# Design review: a minibinder for a RimI-like acetylase

The target was the ribosomal protein S18 acetylase RimI-like enzyme from Bacteroidota.

Target sequence: MTEIVGYRKDWAPYFKQFNMDWLEKYFVAEAYDIEVLSNPEKYIMEKGGDIYFITEGGIPKGTVALMYNEYGELELTKMGVDESAQGKGYGNLLIQHCIEKAKEMGAKDLILYSNTKLSPAIHLYKKFGFSEVPVEKSEYARCNIKMIKNLL

Starting binder sequence: SAMAELRYLLDGFALQTRRLRRAMRRAGAQGEPLSETLRRRFGARFRNILSQIGAVLPRVAEEIRRAQ

Here is the predicted structure of the unmutated complex.
């Protein structure tokens, strides 16, 4: 049975592992990635953000975060799906959940950063109504595209 | 419209208030105060929403004025 559930402290290692998997496969994990992924309570939960997991039979198979930046903007970030669970539409479900939760949090916009090498993800974001906007200097060197969705 | 944005933000505020009350009831049922993590978390959410409400209010006022 597939469910999306909230953050649990004992699942912090899954949050880190699911994101380190794609970072190491396609990029180089940056110091800020490691800092956030190692300290999700400090950088995400305590700042008013959220972390979600998609589960099969109570076993985490993917994750995503909603994280406020220093300007108060809400960012969809740190989405990772376990390789064994890819191709099941879990990215779709996680993005939809984030949109619903961001609205509940009162966010007017939802932003994300990505890289043009990840064209399937960018196509997926466009499907959900995200549009490209000019990218400002990102905290991550790997990011070369910024997208925004108006939630009103 | 600015009025629609305000209603959206007020709905978000109300939902976070209900979630805070639930968290307080759960902690109280266990005989404990709300954890520092949850206090910081709700504080951050309320500050973000209140900031956005403050930013939209001048536009709501102008919208009301133009309707007269």
């Amino acid at each position: 049975m597939t469910e999306i559930v909230g953050y649990r402290k004992d699942w912090a290692p899954y949050f880190k592992q699911f994101n380190m998997d794609w970072l190491e496969k396609y990029f180089v994990a940056e110091a800020y990635d490691i800092e956030v992924l190692s300290n999700p309570e400090k950088y995400i939960m305590e700042k008013g953000g959220d972390i979600y997991f998609i589960t099969e039979g109570g076993i985490p198979k993917g994750t995503v975060a909603l994280m406020y930046n220093e300007y108060g903007e809400l960012e969809l970030t740190k989405m990772g799906v376990d390789e064994s669970a890819q191709g099941k539409g879990y990215g779709n479900l996680l993005i939809q959940h984030c949109i619903e939760k961001a609205k509940e949090m009162g966010a007017k916009d939802l932003i994300l950063y990505s890289n043009t090498k990840l064209s399937p993800a960018i196509h997926l974001y466009k499907k959900f109504g995200f549009s490209e906007v000019p990218v400002e200097k990102s905290e991550y060197a790997r990011c070369n595209i910024k997208m925004i969705k108006n939630l009103l | 419209s600015a009025m629609a944005e305000l209603r959206y933000l007020l709905d978000g505020f109300a939902l976070q208030t209900r979630r805070l009350r639930r968290a307080m009831r759960r902690a109280g049922a266990q005989g404990e105060p709300l954890s520092e993590t949850l206090r910081r978390r709700f504080g951050a959410r309320f500050r973000n929403i209140l900031s956005q409400i403050g930013a939209v209010l001048p536009r709501v006022a102008e919208e009301i004025r133009r309707a007269q």

All structures and changes in binding were computed, not measured in the lab.

## 1. Y8A

In terms of predicted binding, Y8A was a setback from the parent, here the starting design, and was dropped. On binder helix 1, Y8 had rested against target G106, A107 and L152 and hydrogen-bonded to the A107 backbone. With alanine, the binder could not be placed reliably, perhaps because a methyl group covers little surface and cannot make that bond.

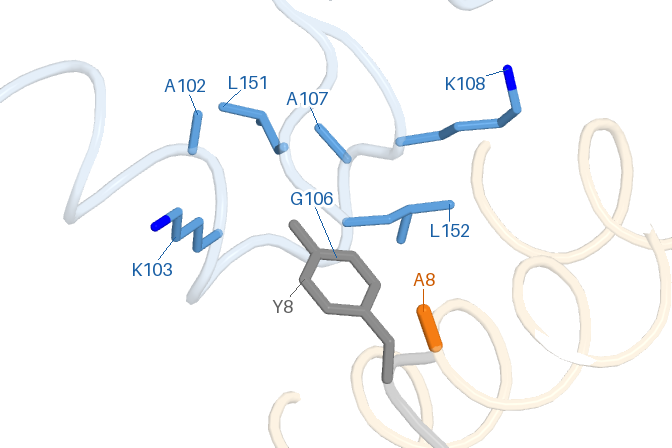
Y8A beside target G106, A107 and L152, with the old side chain in gray, the new one in orange and target residues in blue. Only one of the repeated predictions is pictured each time, with dashes for its possible hydrogen bonds; the description keeps to bonds found in a majority of the models.

## 2. L9N

With L9N introduced, the binder's predicted affinity fell, so leucine stayed. L9, on helix 1, had only grazed target G106 and K108, yet the mutant had no dependable binding position. So light a contact explained little. Asparagine is more polar than leucine and a poorer helix former, and either property may have mattered.

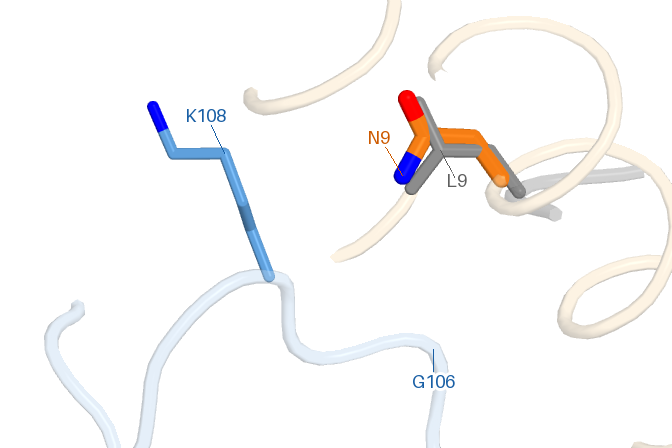
L9N with target G106 and K108.

## 3. Q52N

Q52N was predicted to weaken binding sharply and was discarded. From helix 2, Q52 had hydrogen-bonded to the backbone of target G106. Asparagine offers the same amide on a side chain one carbon shorter, so it may have fallen short or unsettled the helix. The mutant complex was too uncertain to distinguish these possibilities.

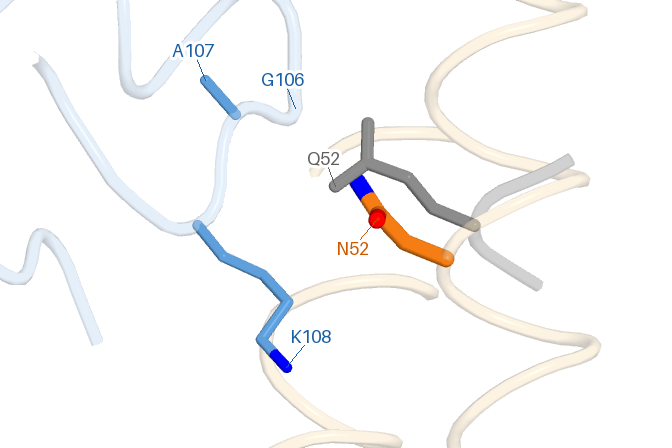
Q52N alongside target G106, A107 and K108.

## 4. G12K

Modelled target engagement was reduced by G12K, and the parent was retained. G12, on helix 1, had made glancing contact with target E104 and G106. Although lysine might have paired with that glutamate, no clear binding arrangement emerged. The binder helix may have passed too close to the target to accommodate a long side chain.

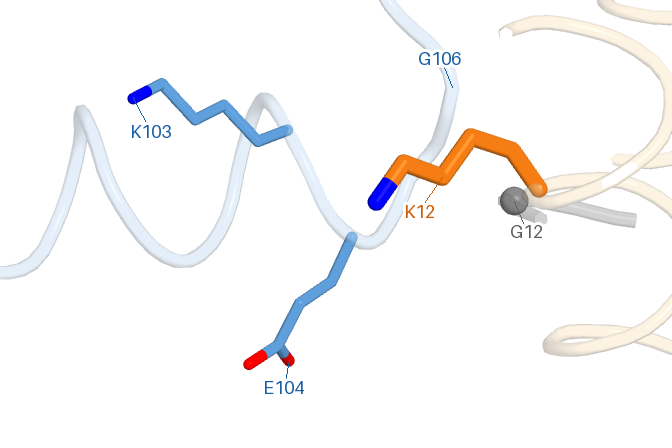
G12K near target K103, E104 and G106.

## 5. G12N

With G12N, the design likely ranked below the parent in predicted binding, and glycine was kept. Asparagine put a shorter, neutral side chain opposite target E104 and G106, but the binder's placement was again uncertain. Taken with the lysine result, this suggested a problem of space more than charge.

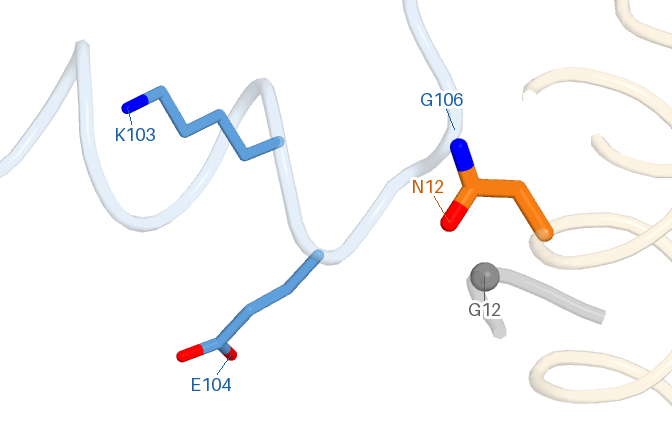
G12N near target K103, E104 and G106.

## 6. N48E

For predicted binding, N48E was a large step backward and was not carried forward. N48, on helix 2, had leaned against target Y68, whereas the mutant gave no trustworthy complex. Glutamate added both length and negative charge, either of which might have suited the site poorly, but the old contact did not explain the size of the loss.

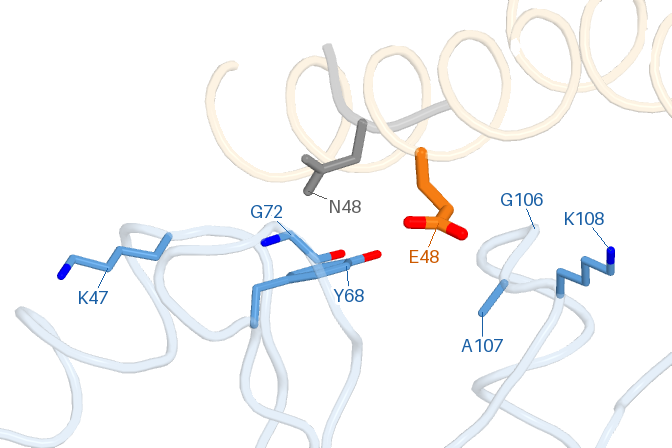
N48E with target residues including K47, Y68 and K108.

## 7. Y8H

With Y8H in place, computed affinity held steady, and the parent kept its tyrosine. Histidine preserved the hydrogen bond to the target A107 backbone and lay against target K103, G106 and L152. Binder E5 also gained packing with target K108. Unlike alanine, this smaller polar ring appeared able to do the work of tyrosine.

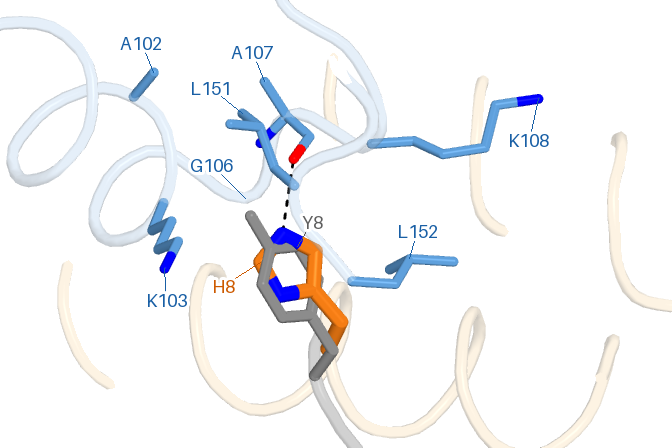
Y8H among target K103, G106, A107 and L152.

## 8. R21E

R21E left predicted binding essentially unchanged and was not adopted. Neither residue at this helix 1 position made a lasting contact with the target, which probably explained why a charge reversal was tolerated. Elsewhere, binder E5 settled against target K108 and binder R45 gained a hydrogen bond to the target G49 backbone, without evident benefit.

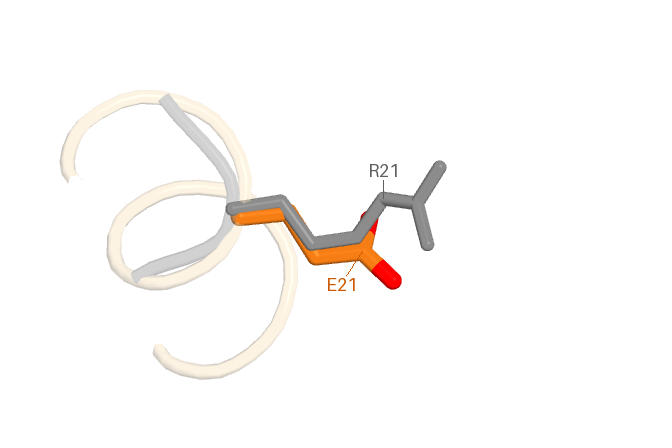
R21E, with no target residue near enough to be drawn.

## 9. R41K

Predicted target engagement improved with R41K, and the mutant became the parent. On helix 2, R41 had touched target M45, hydrogen-bonded to the backbones of target M45 and G49, and formed a salt bridge with target D50. Lysine gave up those hydrogen bonds but kept the salt bridge, fitting against target M45 and G48.

Binder T37 also met target E41, binder R45 bonded to the target G49 backbone, and binder E5 shifted its packing from target L152 to K108. The slimmer cation may have let helix 2 sit more comfortably while preserving the charge pairing.

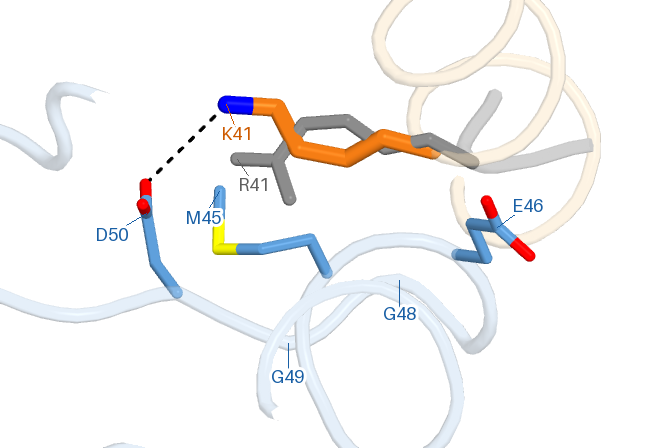
R41K beside target M45, G48, G49 and D50.

## 10. R19E

With R19E, the design ranked far above the parent in predicted binding and replaced it, carrying R41K along. On helix 1, R19 had formed a salt bridge with target E104 but also sat near the positive target K101. Glutamate removed that repulsion, at the price of losing the bridge and placing its own negative charge near E104.

A better electrostatic match with target K101 may have outweighed those costs. No salt bridge to K101 appeared, however, so the contacts did not fully explain the large gain.

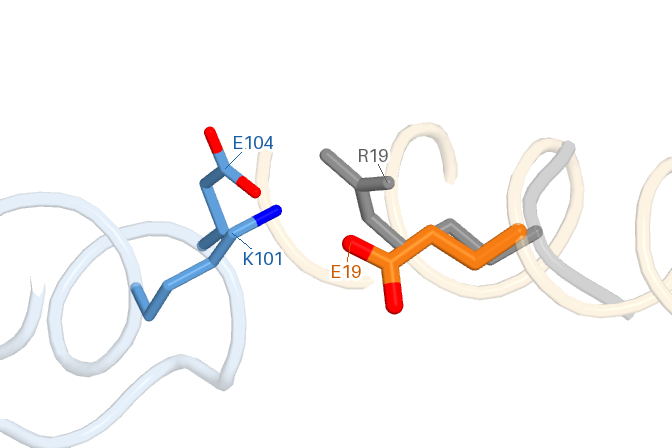
R19E with target K101 and E104.

## 11. Y8I

In terms of computed binding, Y8I was a loss relative to the new parent and was set aside. Tyrosine had contacted target K103, G106, A107 and L152, while isoleucine reached only L151 and L152 and could not bond to the A107 backbone. Hydrogen bonds from binder T37 to target E41 and from binder Q52 to target G106 also disappeared. As with alanine, a purely nonpolar side chain seemed insufficient here.

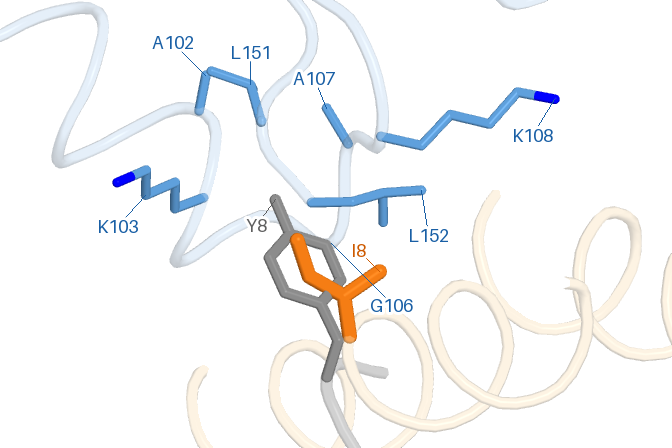
Y8I among target G106, A107, L151 and L152.

## 12. A44V

After A44V, expected affinity stayed about level, and alanine was retained. A44, on helix 2, had rested on target K47, and valine extended that contact to target G48. There appeared to be room for a slightly larger side chain, but the extra packing brought no clear advantage.

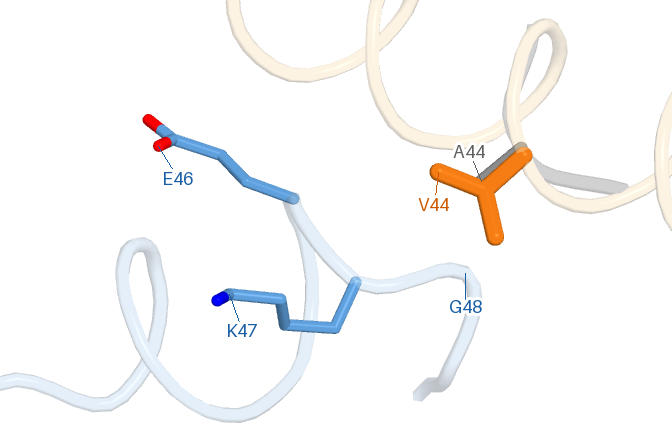
A44V next to target E46, K47 and G48.

## 13. Y8Q

Y8Q made little difference to predicted binding, so the parent stood. Glutamine touched less of the target than tyrosine, retaining G106 and L152, but hydrogen-bonded to the backbones of both A107 and L151. Binder N48 picked up contact with target Y68, while binder E5 lost its salt bridge to target K108 and binder Q52 its bond to target G106. An aromatic ring seemed dispensable as long as position 8 still bonded to the target backbone.

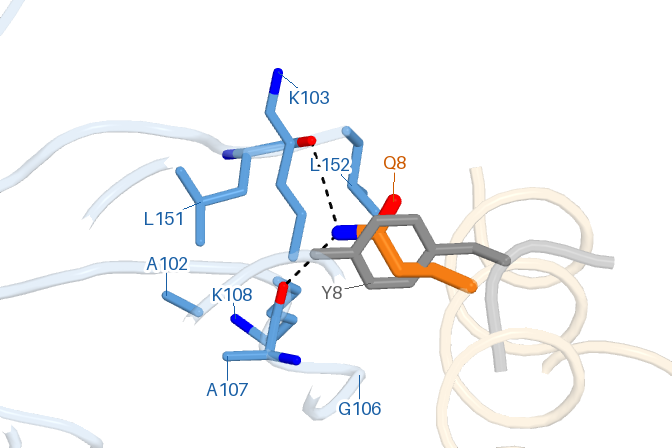
Y8Q among target G106, A107, L151 and L152.

## 14. E19W

The computed effect of E19W was reduced target engagement, and glutamate was kept. Tryptophan removed the like-charge pairing with target E104 but only brushed that residue. The hydrogen bonds from binder T37 to target E41 and from binder Q52 to target G106 were lost. Glutamate had now outranked both arginine and tryptophan, suggesting that negative charge, smaller size or both were useful here.

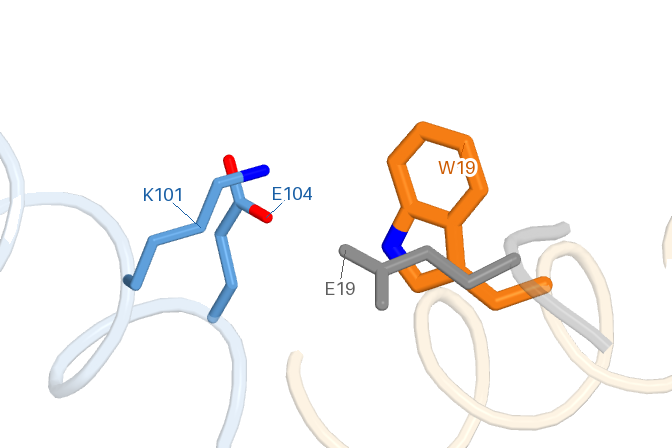
E19W with target K101 and E104.

## 15. Y8S

With Y8S, the design likely ranked alongside the parent in predicted binding and did not replace it. Serine gave up the ring's packing and its bond to target A107, but hydrogen-bonded to the target G106 backbone. Binder Q52 lost its own bond to G106, and binder N48 gained contact with target Y68. That so small a residue was tolerated, when alanine and isoleucine had not been, pointed to hydrogen bonding over bulk.

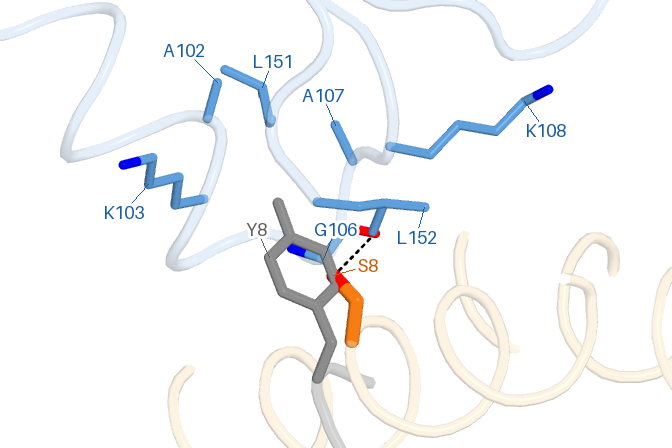
Y8S beside target G106, A107 and L152.

## 16. G12T

For modelled binding, G12T was a step back from the parent and was rejected. Glycine had scarcely met target E104, whereas threonine pressed against target E104 and G106, and binder Y8 added a hydrogen bond to the target K103 backbone. These extra contacts did not account for the decline. A branched side chain may have crowded the close approach or strained helix 1.

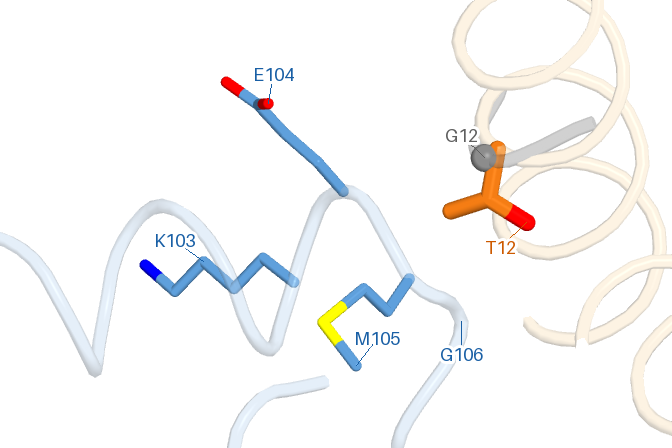
G12T near target E104, M105 and G106.

## 17. L15A

With L15A introduced, predicted affinity rose, and the mutant became the parent. Alanine at this helix 1 position stayed in contact with target E104, as leucine had. The only new neighbors were like charges, binder E19 near target D50 and binder R22 near target K101, so the contacts offered no direct explanation. Trimming the side chain may have allowed the helix to sit closer.

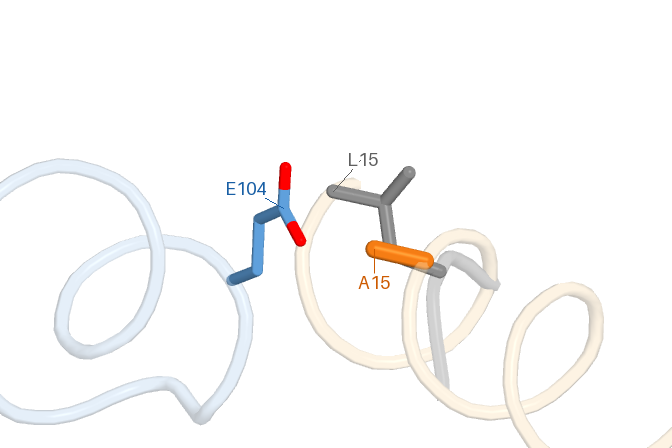
L15A next to target E104.

## 18. G12R

G12R greatly weakened predicted binding and was not kept. Glycine had skimmed target K103 and E104, while arginine lay against target G106. Binder L9 lost its contact with G106, and binder Y8 lost those with target K103 and L151. The long side chain probably pushed its neighbors away from the target, consistent with the limited space inferred from the other mutations here.

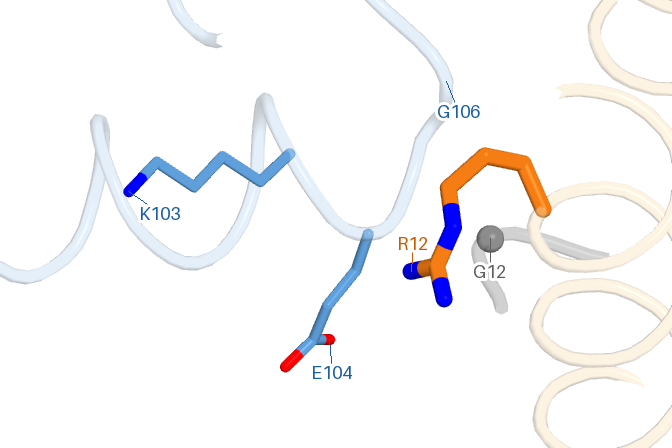
G12R near target K103, E104 and G106.

## The best design

The best design combined R41K, R19E and L15A. It ranked far above the start in predicted binding, and its interface was modelled with confidence.

Final binder sequence: SAMAELRYLLDGFAAQTRELRRAMRRAGAQGEPLSETLRRKFGARFRNILSQIGAVLPRVAEEIRRAQ

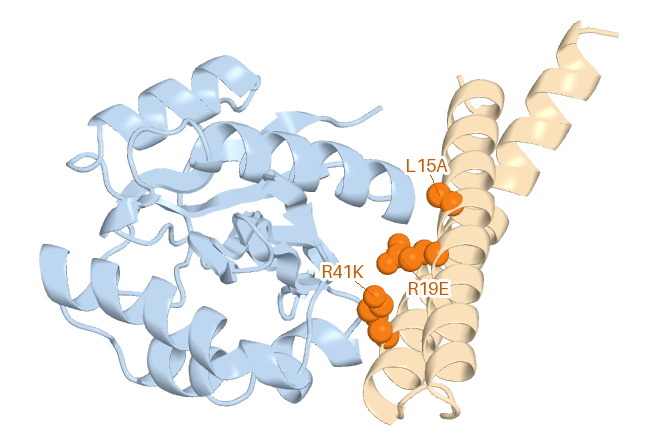
The whole final complex, with the target in pale blue, the binder in pale orange and the side chains changed by L15A, R19E and R41K as orange spheres.

## What this target wants from a binder

On helix 1, the predictions favored a side chain at position 8 able to hydrogen-bond to the target backbone around G106 and A107. Histidine, glutamine and serine each matched tyrosine, while alanine and isoleucine fell short. Opposite target E104, small residues did best: glycine at binder position 12 and alanine at 15. Leucine was preferred to asparagine at 9, and glutamate to arginine or tryptophan at 19.

On helix 2, they favored lysine over arginine at 41, paired with target D50, along with the original asparagine at 48 and glutamine at 52. The reasons for those last two were less clear, since N48 had no steady contact in the final complex and some variants lost the Q52 hydrogen bond without a predicted cost. The final interface also included salt bridges from binder E5, R40 and R45 to target K108, E46 and D50, respectively, though those binder positions were never mutated.

The predictions weighed most heavily against G12R, N48E and Q52N, and disfavored every replacement tried for binder G12. Added contact alone was a poor guide: they favored keeping helix 1 slim where it passed target E104 and G106, with a hydrogen-bonding side chain at position 8.